# Designing a minibinder against a Streptomyces DUF397 domain-containing protein

Target, a DUF397 domain-containing protein from Streptomyces: MAHERFHQGDGSARYEGPATVVFPDGREAAVIASLMLRLDPSTVPDFSYDRHSTWGGSLTLAGDDEVDLFDAAPGILRLPDGRVGSFMATSGPREAGCSGLGPAPFGQAWDH

Starting minibinder: SKEELEARKLEEIFAINLKFVTELAPVYKLMPPGARGEIPEEELQRLKREFMEAAQASSDEVMAVLALN

In silico complex, binder last:
Amino acid sequence: MAHERFHQGDGSARYEGPATVVFPDGREAAVIASLMLRLDPSTVPDFSYDRHSTWGGSLTLAGDDEVDLFDAAPGILRLPDGRVGSFMATSGPREAGCSGLGPAPFGQAWDH
Amino acid sequence: SKEELEARKLEEIFAINLKFVTELAPVYKLMPPGARGEIPEEELQRLKREFMEAAQASSDEVMAVLALN
């Protein structure tokens, strides 16, 4: 089951659950993501995400696909509801570190 | 409708991210280390700094779409 939690006060959020990696060539792979987002304290008052916003964590291939997650350097991480963010995979092939390259695909910026 | 607006936002944000990763991918492949194992943290931070302008522009576009009513 996918979980998204906000930590008011420090601006952090977590996502744990299924996701899809979209590679630069358009291939897709199912993963289980375990991610954390921290807002830069210098940007909290104006509530804007910095390109260096600190989100990331780990991705693990969910199936038996013969893909190398390290090919998502960079890639797109897509959540089941269609929210996306760009990231750089930092290892592979079946389990990768995930380093965000811009706004996270989760967290308060997506709330209305 | 609100559902149509939200769907258009998601499509636009996906397009922005796709453009960014497709433009960045060839530059990344040209980076010197050639190591396919694990990127050292210092090298990862250097790569992120080197692509800061492209990352900032992409981030600005995504945030602008999220702010639309």

All structures and outcomes here were computed, and none was measured in an experiment.

## Design 1

With F14M/F20Y/Y28K in place, the binder was predicted to bind worse than its parent, the starting design.

All three replacements lay in the binder's first helix. Met14 kept the contacts of Phe14 with target Ile76 and Val84. Phe20 had rested on target Ser86 and Leu101, but Tyr20 found no stable partner, perhaps because its hydroxyl suited that site poorly. Lys28 kept target Ala73 while exchanging Met88 for Phe70. The binder also shifted, which made the loss hard to assign. The parent was retained.

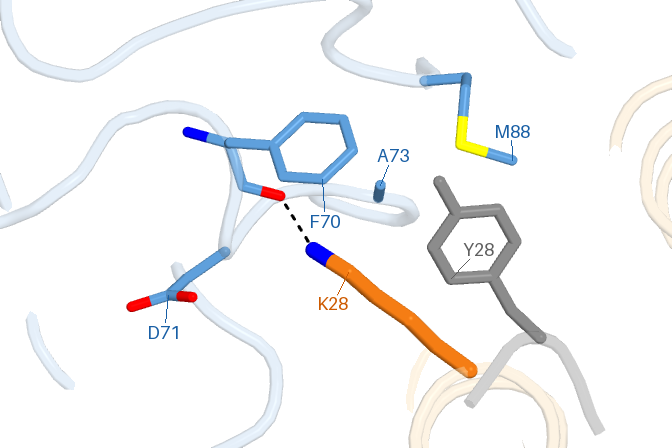
Y28K near target Phe70, Ala73 and Met88, with the old side chain in gray, the new one in orange and target residues in blue. Dashes in these pictures mark polar contacts in a single prediction; only those that persist from model to model count as bonds in the text.

## Design 2

V21T/Y28W/S59H was a probable large impairment of binding.

In the parent, Val21 lay against target Pro74, Gly75 and Ile76, Tyr28 against Ala73 and Met88, and Ser59, in the second helix, against Pro103. The variant could not be placed reliably, so its contacts were unknown. Threonine may have been too polar for the valine site, or histidine too bulky beside the proline. The starting design remained the parent.

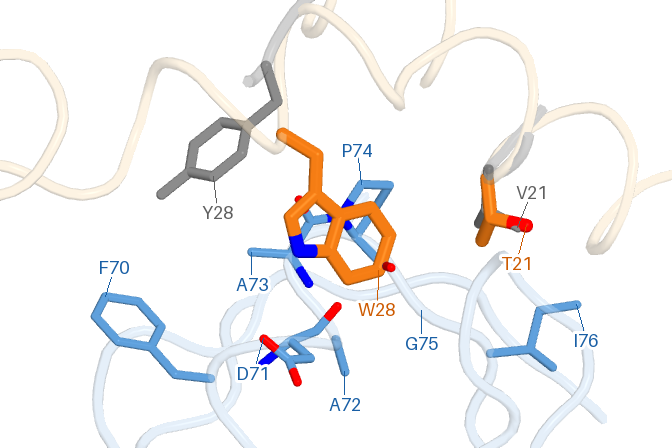
Y28W and V21T near target Ala73, Pro74, Gly75 and Ile76, with the variant laid onto the parent's pose.

## Design 3

Between the parent and the L10K/Y28W/P33K variant, the better predicted binder was the variant.

Leu10 had packed against target Gly82, Arg83 and Trp110. Lys10 kept Gly82 and formed a hydrogen bond to the backbone of Asp81, whose acidic side chain may also have favored a positive neighbor. Trp28 preserved the contacts with target Ala73 and Met88, and its larger ring reached Phe47. Position 33 stayed off the interface, and the binder shifted, losing the contact of Asn17 with target Val84.

Since Y28W appeared here too, it was unlikely to explain the previous loss alone. All three replacements were carried forward.

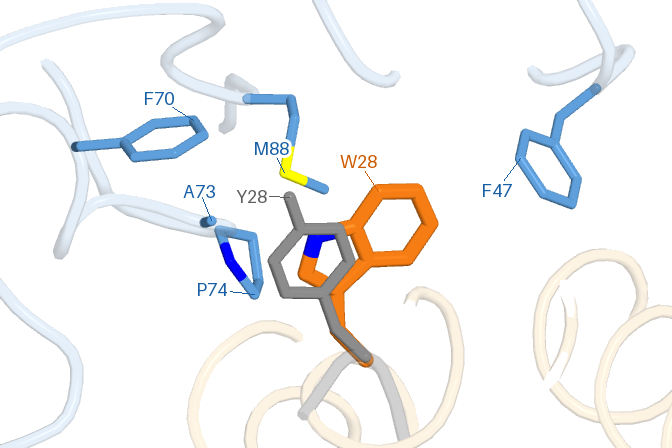
Y28W among target Phe47, Ala73 and Met88.

## Design 4

The mutant L18M/L24Q/E61K showed enhanced binding in the prediction.

Leu18 had touched target Ile76, and the longer, flexible Met18 reached Val22 as well. Binder Gln24 settled against target Pro74, which leucine had only grazed. Position 61, in the second helix, had no steady contact with either charge. Although binder Val21 lost target Ile76, the added packing along the first helix was a plausible source of the gain. This design became the parent.

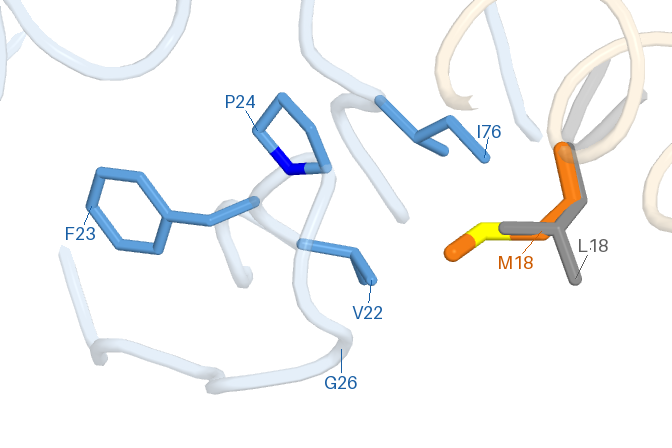
L18M beside target Val22 and Ile76.

## Design 5

With K9R/K10E/K48R, the modelled association with the target deteriorated sharply.

Two replacements conserved charge and changed little: Arg9 only brushed target Trp110 and His112, and position 48 stayed away from the target. Glu10 kept target Gly82 but lost the hydrogen bond to the Asp81 backbone. A glutamate side chain cannot donate that bond and would tend to repel the aspartate, making K10E the likeliest cause. Design 4 remained the parent.

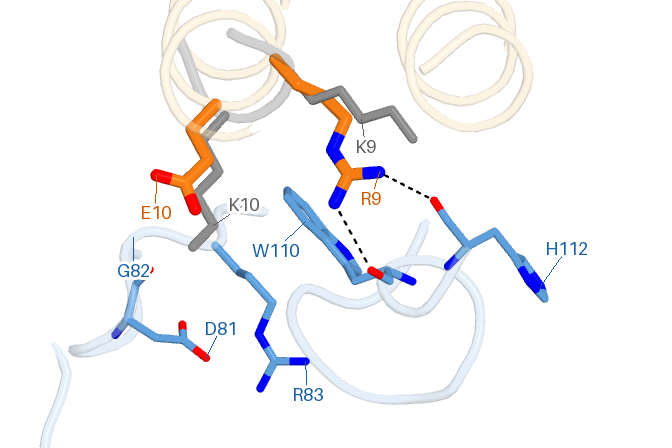
K10E and K9R near target Asp81, Gly82, Trp110 and His112.

## Design 6

If F14L/F20V/A67V was introduced, the binder was expected to bind far worse.

The parent's Phe14 covered target Ile76 and Val84, while Phe20 met Pro74, Ser86 and Leu101. Ala67 scarcely reached target His112. No dependable arrangement emerged for the variant. Leucine and valine are hydrophobic but smaller than phenylalanine, which suggested that these sites needed size or ring shape too. The replacements were dropped.

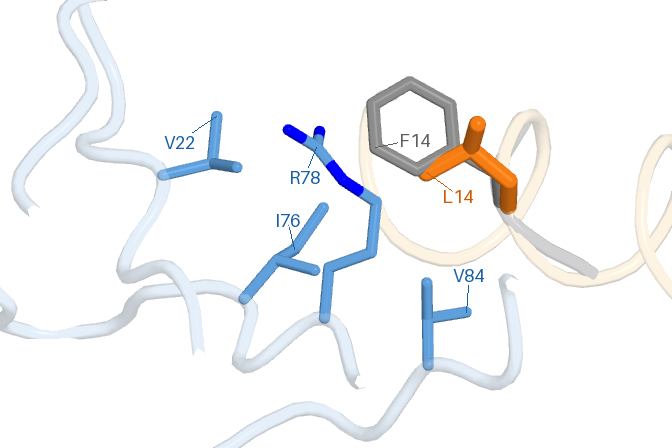
F14L near target Ile76 and Val84.

## Design 7

For F51Y/S59N/M63L, the prediction was a probable impairment.

These replacements lay in the second helix. Phe51 had packed against target Pro74, Met88 and Leu101, whereas Tyr51 gave up all of them for Tyr49. The hydroxyl may have been unwelcome in that nonpolar patch. Binder Phe20 also lost target Pro74. Asn59 made firmer contact with target Pro103 than serine had, and Leu63 touched it as methionine had. The parent was unchanged.

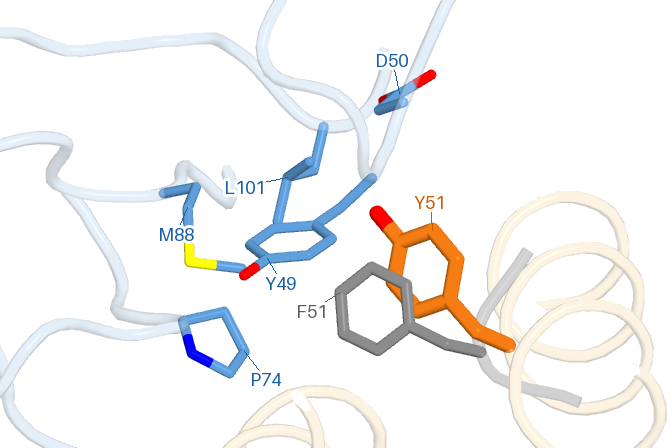
F51Y near target Tyr49, Pro74, Met88 and Leu101.

## Design 8

Of the parent and the F14I/T22Y/W28F variant, the parent was by far the better predicted binder.

Ile14 held target Val84 but no longer reached Ile76. Phe28 kept target Ala73 and Met88 while trading Phe47 for Pro74, and Tyr22 lost threonine's faint contact with target Pro24. Binder Lys10 also came away from target Gly82. Smaller side chains at 14 and 28 may have loosened the first helix's fit, though their effects could not be separated. None of the replacements was kept.

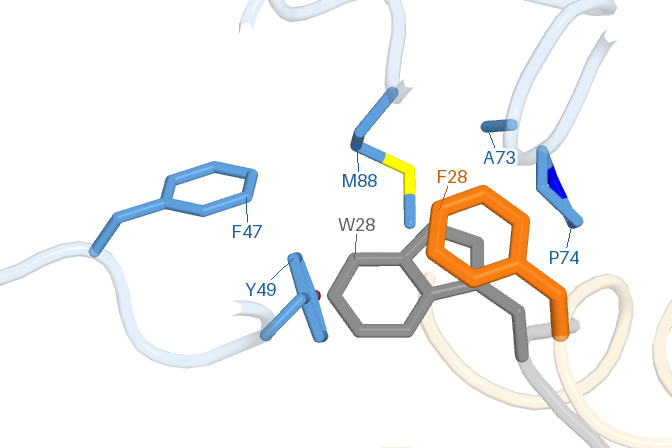
W28F among target Phe47, Ala73, Pro74 and Met88.

## Design 9

In the mutant K10Y/V21I/S59L, predicted binding was greatly diminished.

Tyr10 spread over target Asp81, Gly82, Arg83 and Trp110, but lost the backbone hydrogen bond. Ile21 added target Ile76 to the contacts of valine, and Leu59 pressed on target Pro103. Binder Phe14 gained target Val22, while binder Gln24 lost target Pro74.

The wider packing did not explain the outcome. The missing hydrogen bond or crowding by larger side chains may have outweighed it. Design 4 stayed the parent.

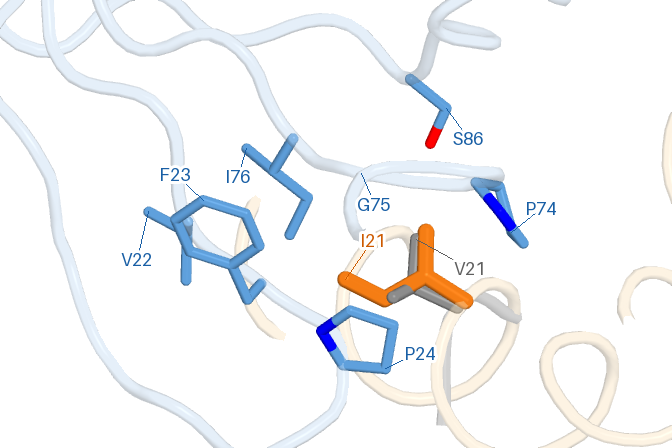
V21I against target Pro24, Pro74, Gly75 and Ile76.

## Design 10

With K2M/I13E/F20Y, the computed association weakened severely.

The variant had no reliable placement on the target. Lys2 had been marginal, just reaching target His112, but Ile13 had packed on target Val84 and Trp110, where a charged glutamate would be costly to bury. F20Y again placed a hydroxyl at the site beside target Leu101, as in design 1. Either change could have been responsible, and the parent was retained.

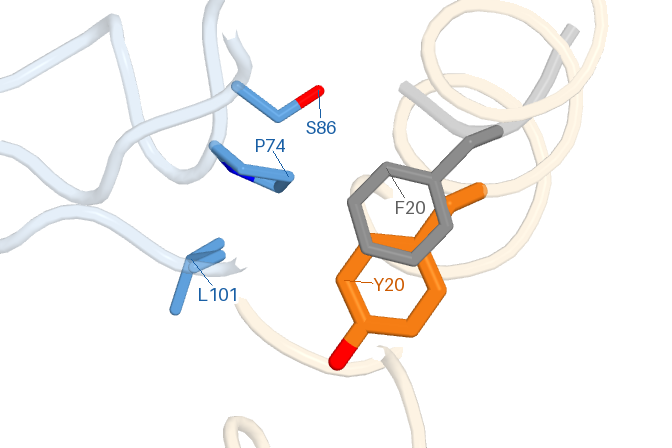
F20Y near target Pro74, Ser86 and Leu101.

## Design 11

Given W28H/P32R/N69Q, the binder was expected to bind the target better.

His28 gave up tryptophan's contact with target Phe47, kept Ala73 and Met88, and formed a hydrogen bond to Tyr49. Pro32, late in the first helix, had made no steady contact. Arg32 was long enough to pack on target Phe70 and hydrogen bond to its backbone. Position 69 stayed free, while binder Glu6 gained a hydrogen bond to target His112.

Polar contacts toward both ends of the helix may have secured it. This design became the parent.

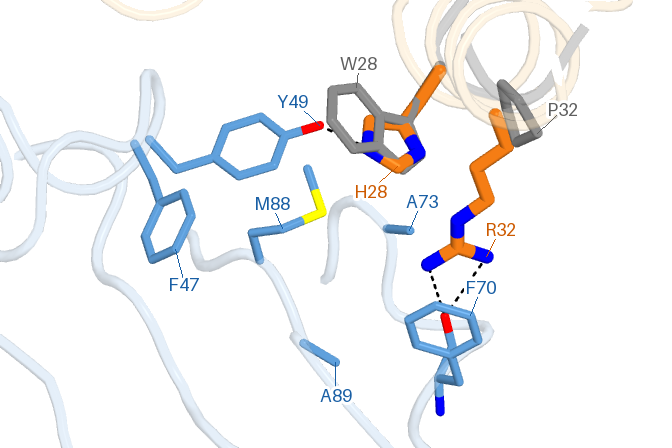
W28H and P32R near target Tyr49, Phe70, Ala73 and Met88.

## Design 12

Q24R/R32E/L68Y amounted to a probable impairment of binding.

Glu32, shorter than arginine and unable to donate a side-chain hydrogen bond, lost the link to the target Phe70 backbone. Binder Arg24 only skimmed target Pro74, and Tyr68, in the terminal loop, lost a slight contact with target His112. Binder His28 gained a bond to the target Ala73 backbone but left Met88. Binder Glu6 lost its bond to target His112, and Phe51 parted from target Tyr49. The result was consistent with a useful role for Arg32, and design 11 remained the parent.

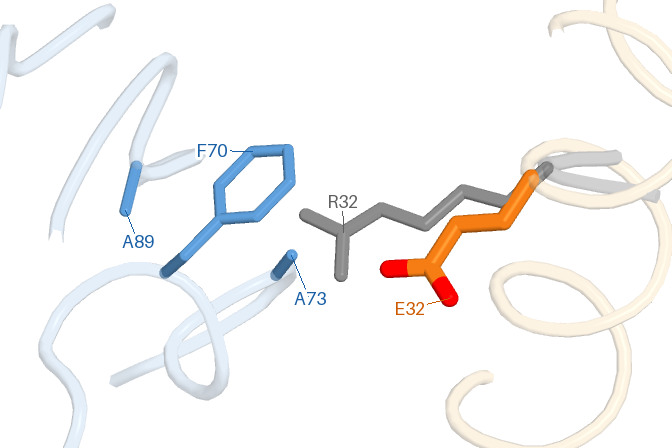
R32E near target Phe70.

## Design 13

Comparing the parent with F14D/M31F/S59L, the prediction strongly preferred the parent.

The variant could not be positioned with confidence. Asp14 put a small, charged group where a ring had covered target Ile76 and Val84, the most evident chemical mismatch. Met31 had lain only lightly against target Tyr49, and Ser59 against Gly102 and Pro103, so the bulkier replacements there might also have interfered. All three were discarded.

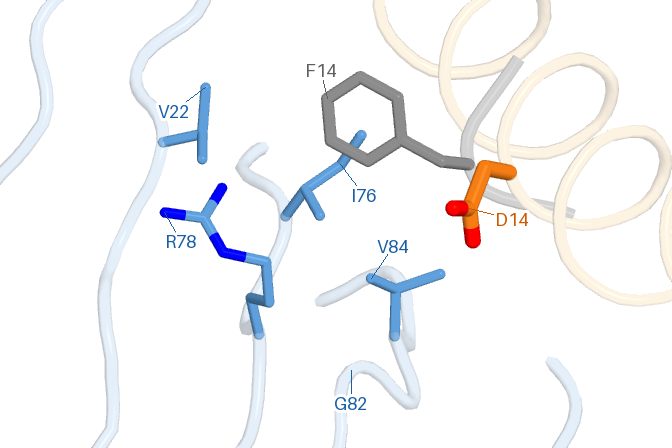
F14D near target Ile76 and Val84.

## Design 14

The mutant K10E/N17H/M31S had much diminished predicted binding.

Asn17 had packed on target Ile76 and hydrogen bonded to Ser86. His17 did both, and added Val84, Gly85 and a bond to the Ser86 backbone. However, Glu10 again lost the bond to target Asp81, and Ser31 no longer brushed target Tyr49. Binder Ile13, Val62 and Leu66 lost target Val84, Pro103 and Ala109, respectively.

Because K10E had accompanied a large loss before, His17 could not be judged on its own. The parent stayed.

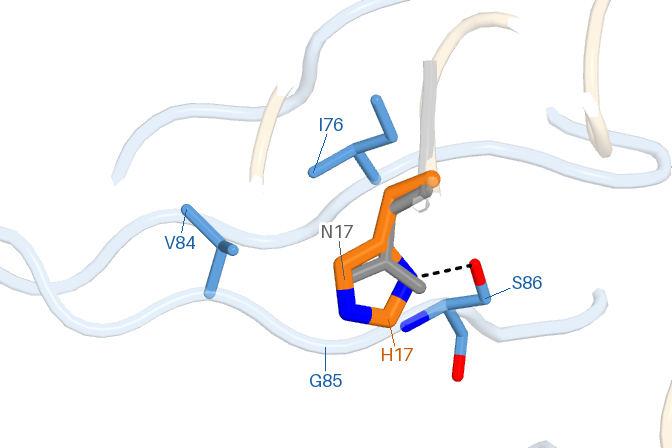
N17H against target Ile76, Val84, Gly85 and Ser86.

## Design 15

With M18R/Q24M/H28Y, the modelled association seemed to hold at about the parent's level.

Arg18 kept target Ile76 and exchanged packing on Val22 for hydrogen bonds to the backbone of Phe23 and Pro24. Binder Met24 lay on target Pro74, as glutamine had. Tyr28 retained target Ala73 and Met88 without the bond to Tyr49, and binder Glu6 lost its bond to target His112. Gains and losses may have cancelled, and design 11 was kept as the parent.

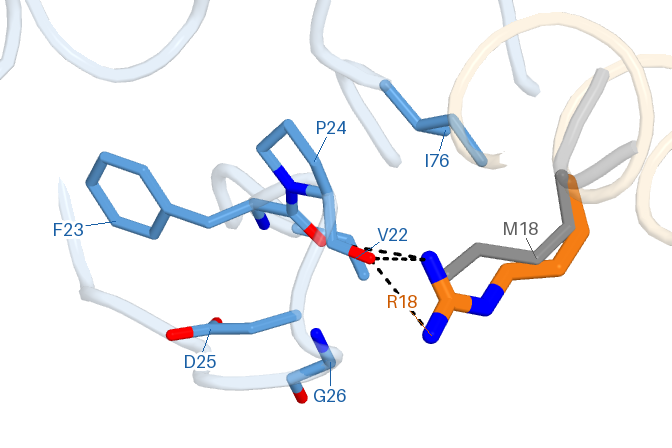
M18R near target Val22, Phe23, Pro24 and Ile76.

## Design 16

Once K10T/F20Q/S59V was made, the binder was predicted to bind far worse.

No trustworthy complex was obtained. Threonine was probably too short to reproduce the bond from Lys10 to target Asp81. Gln20 substituted a polar amide for the ring lying on target Pro74, Ser86 and Leu101, and Val59 added bulk near target Pro103. Each position had featured in earlier losses, so none could be singled out. The parent was retained.

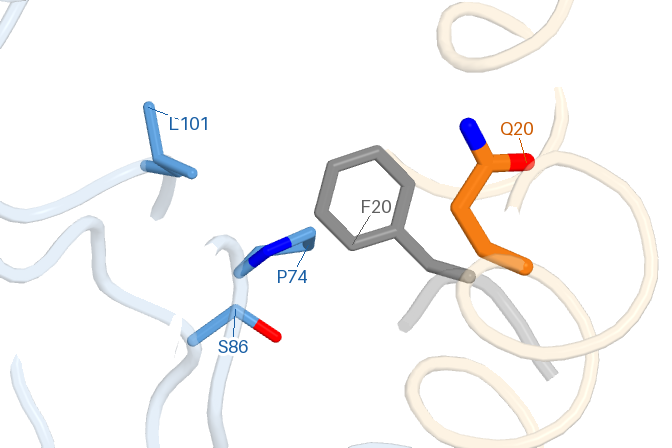
F20Q near target Pro74, Ser86 and Leu101, with the variant laid onto the parent's pose.

## Design 17

E6R/V21P/F51L was a probable severe impairment of binding.

The variant's position on the target was again uncertain. E6R reversed the charge of the residue bonded to target His112. Proline, which lacks a backbone amide hydrogen, may have distorted the first helix where Val21 met target Pro74, Gly75 and Ile76. Leu51 offered less surface than the ring that had spanned target Tyr49, Pro74, Met88 and Leu101. The replacements were not carried forward.

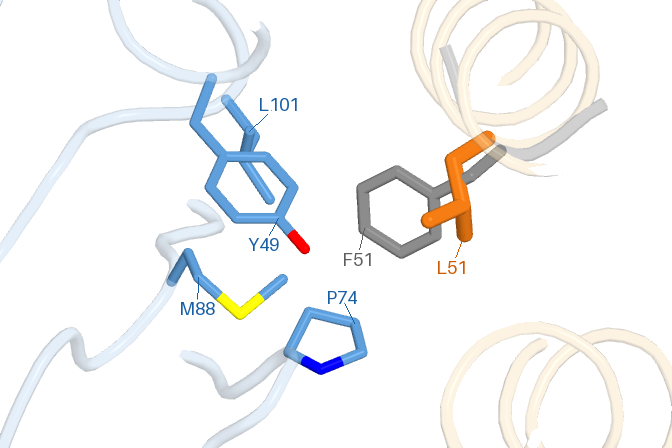
F51L near target Tyr49, Pro74, Met88 and Leu101, with the variant laid onto the parent's pose.

## Design 18

Of the parent and the F14V/T22D/A25R variant, the parent was predicted to be much the better binder.

The variant adopted a different pose, in which none of the new residues steadily touched the target. Val14 lost the packing on target Ile76 and Val84. Binder Thr22 and Ala25 had both adjoined target Pro24, threonine only lightly. A smaller side chain at 14, together with charges beside that proline, may have disfavored the original arrangement. The parent was kept.

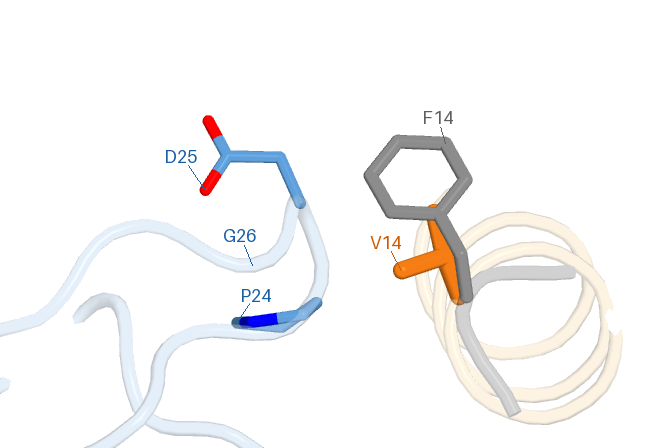
F14V with target Pro24, Asp25 and Gly26, showing the old binder laid onto the new pose.

## The final design

Design 11 was the best overall, with a confidently modelled interface and far better predicted binding than the starting design. It carried L10K/L18M/L24Q/Y28H/P32R/P33K/E61K/N69Q.

Final sequence: SKEELEARKKEEIFAINMKFVTEQAPVHKLMRKGARGEIPEEELQRLKREFMEAAQASSDKVMAVLALQ

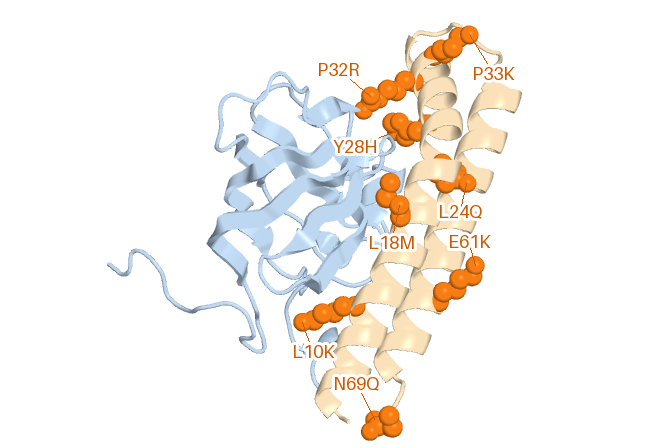
The final complex, with the target in pale blue, the binder in pale orange and side chains that differ from the start as orange spheres.

## What the predictions favored

Replacements were always made in groups, so these preferences are inferences. The predictions favored a nonpolar core on the binder: Phe14 on target Ile76 and Val84, Phe20 and Phe51 around target Pro74 and Leu101, Ile13 on target Val84 and Trp110, and Val21 on target Pro74 to Ile76. In the second helix, Val62 and Met63 covered target Pro103, and Leu66 met target Ala109 and Trp110.

Around this core, they favored side chains able to form hydrogen bonds. Lys10 and Arg32 reached the target backbone at Asp81 and Phe70, Asn17 bonded to target Ser86, and Glu6 and Lys9 to target His112. Position 28 suited a ring against target Ala73 and Met88, with histidine also bonding to Tyr49. Positions 18 and 24 appeared more tolerant, accepting methionine or arginine and glutamine or methionine, respectively.

The predictions argued against smaller or more polar substitutes for the three phenylalanines, acidic residues at 10, 13 or 32, and a charged, bulky residue in place of Ala25. Every design that replaced Val21 or enlarged Ser59 also lost ground, even when it added contacts.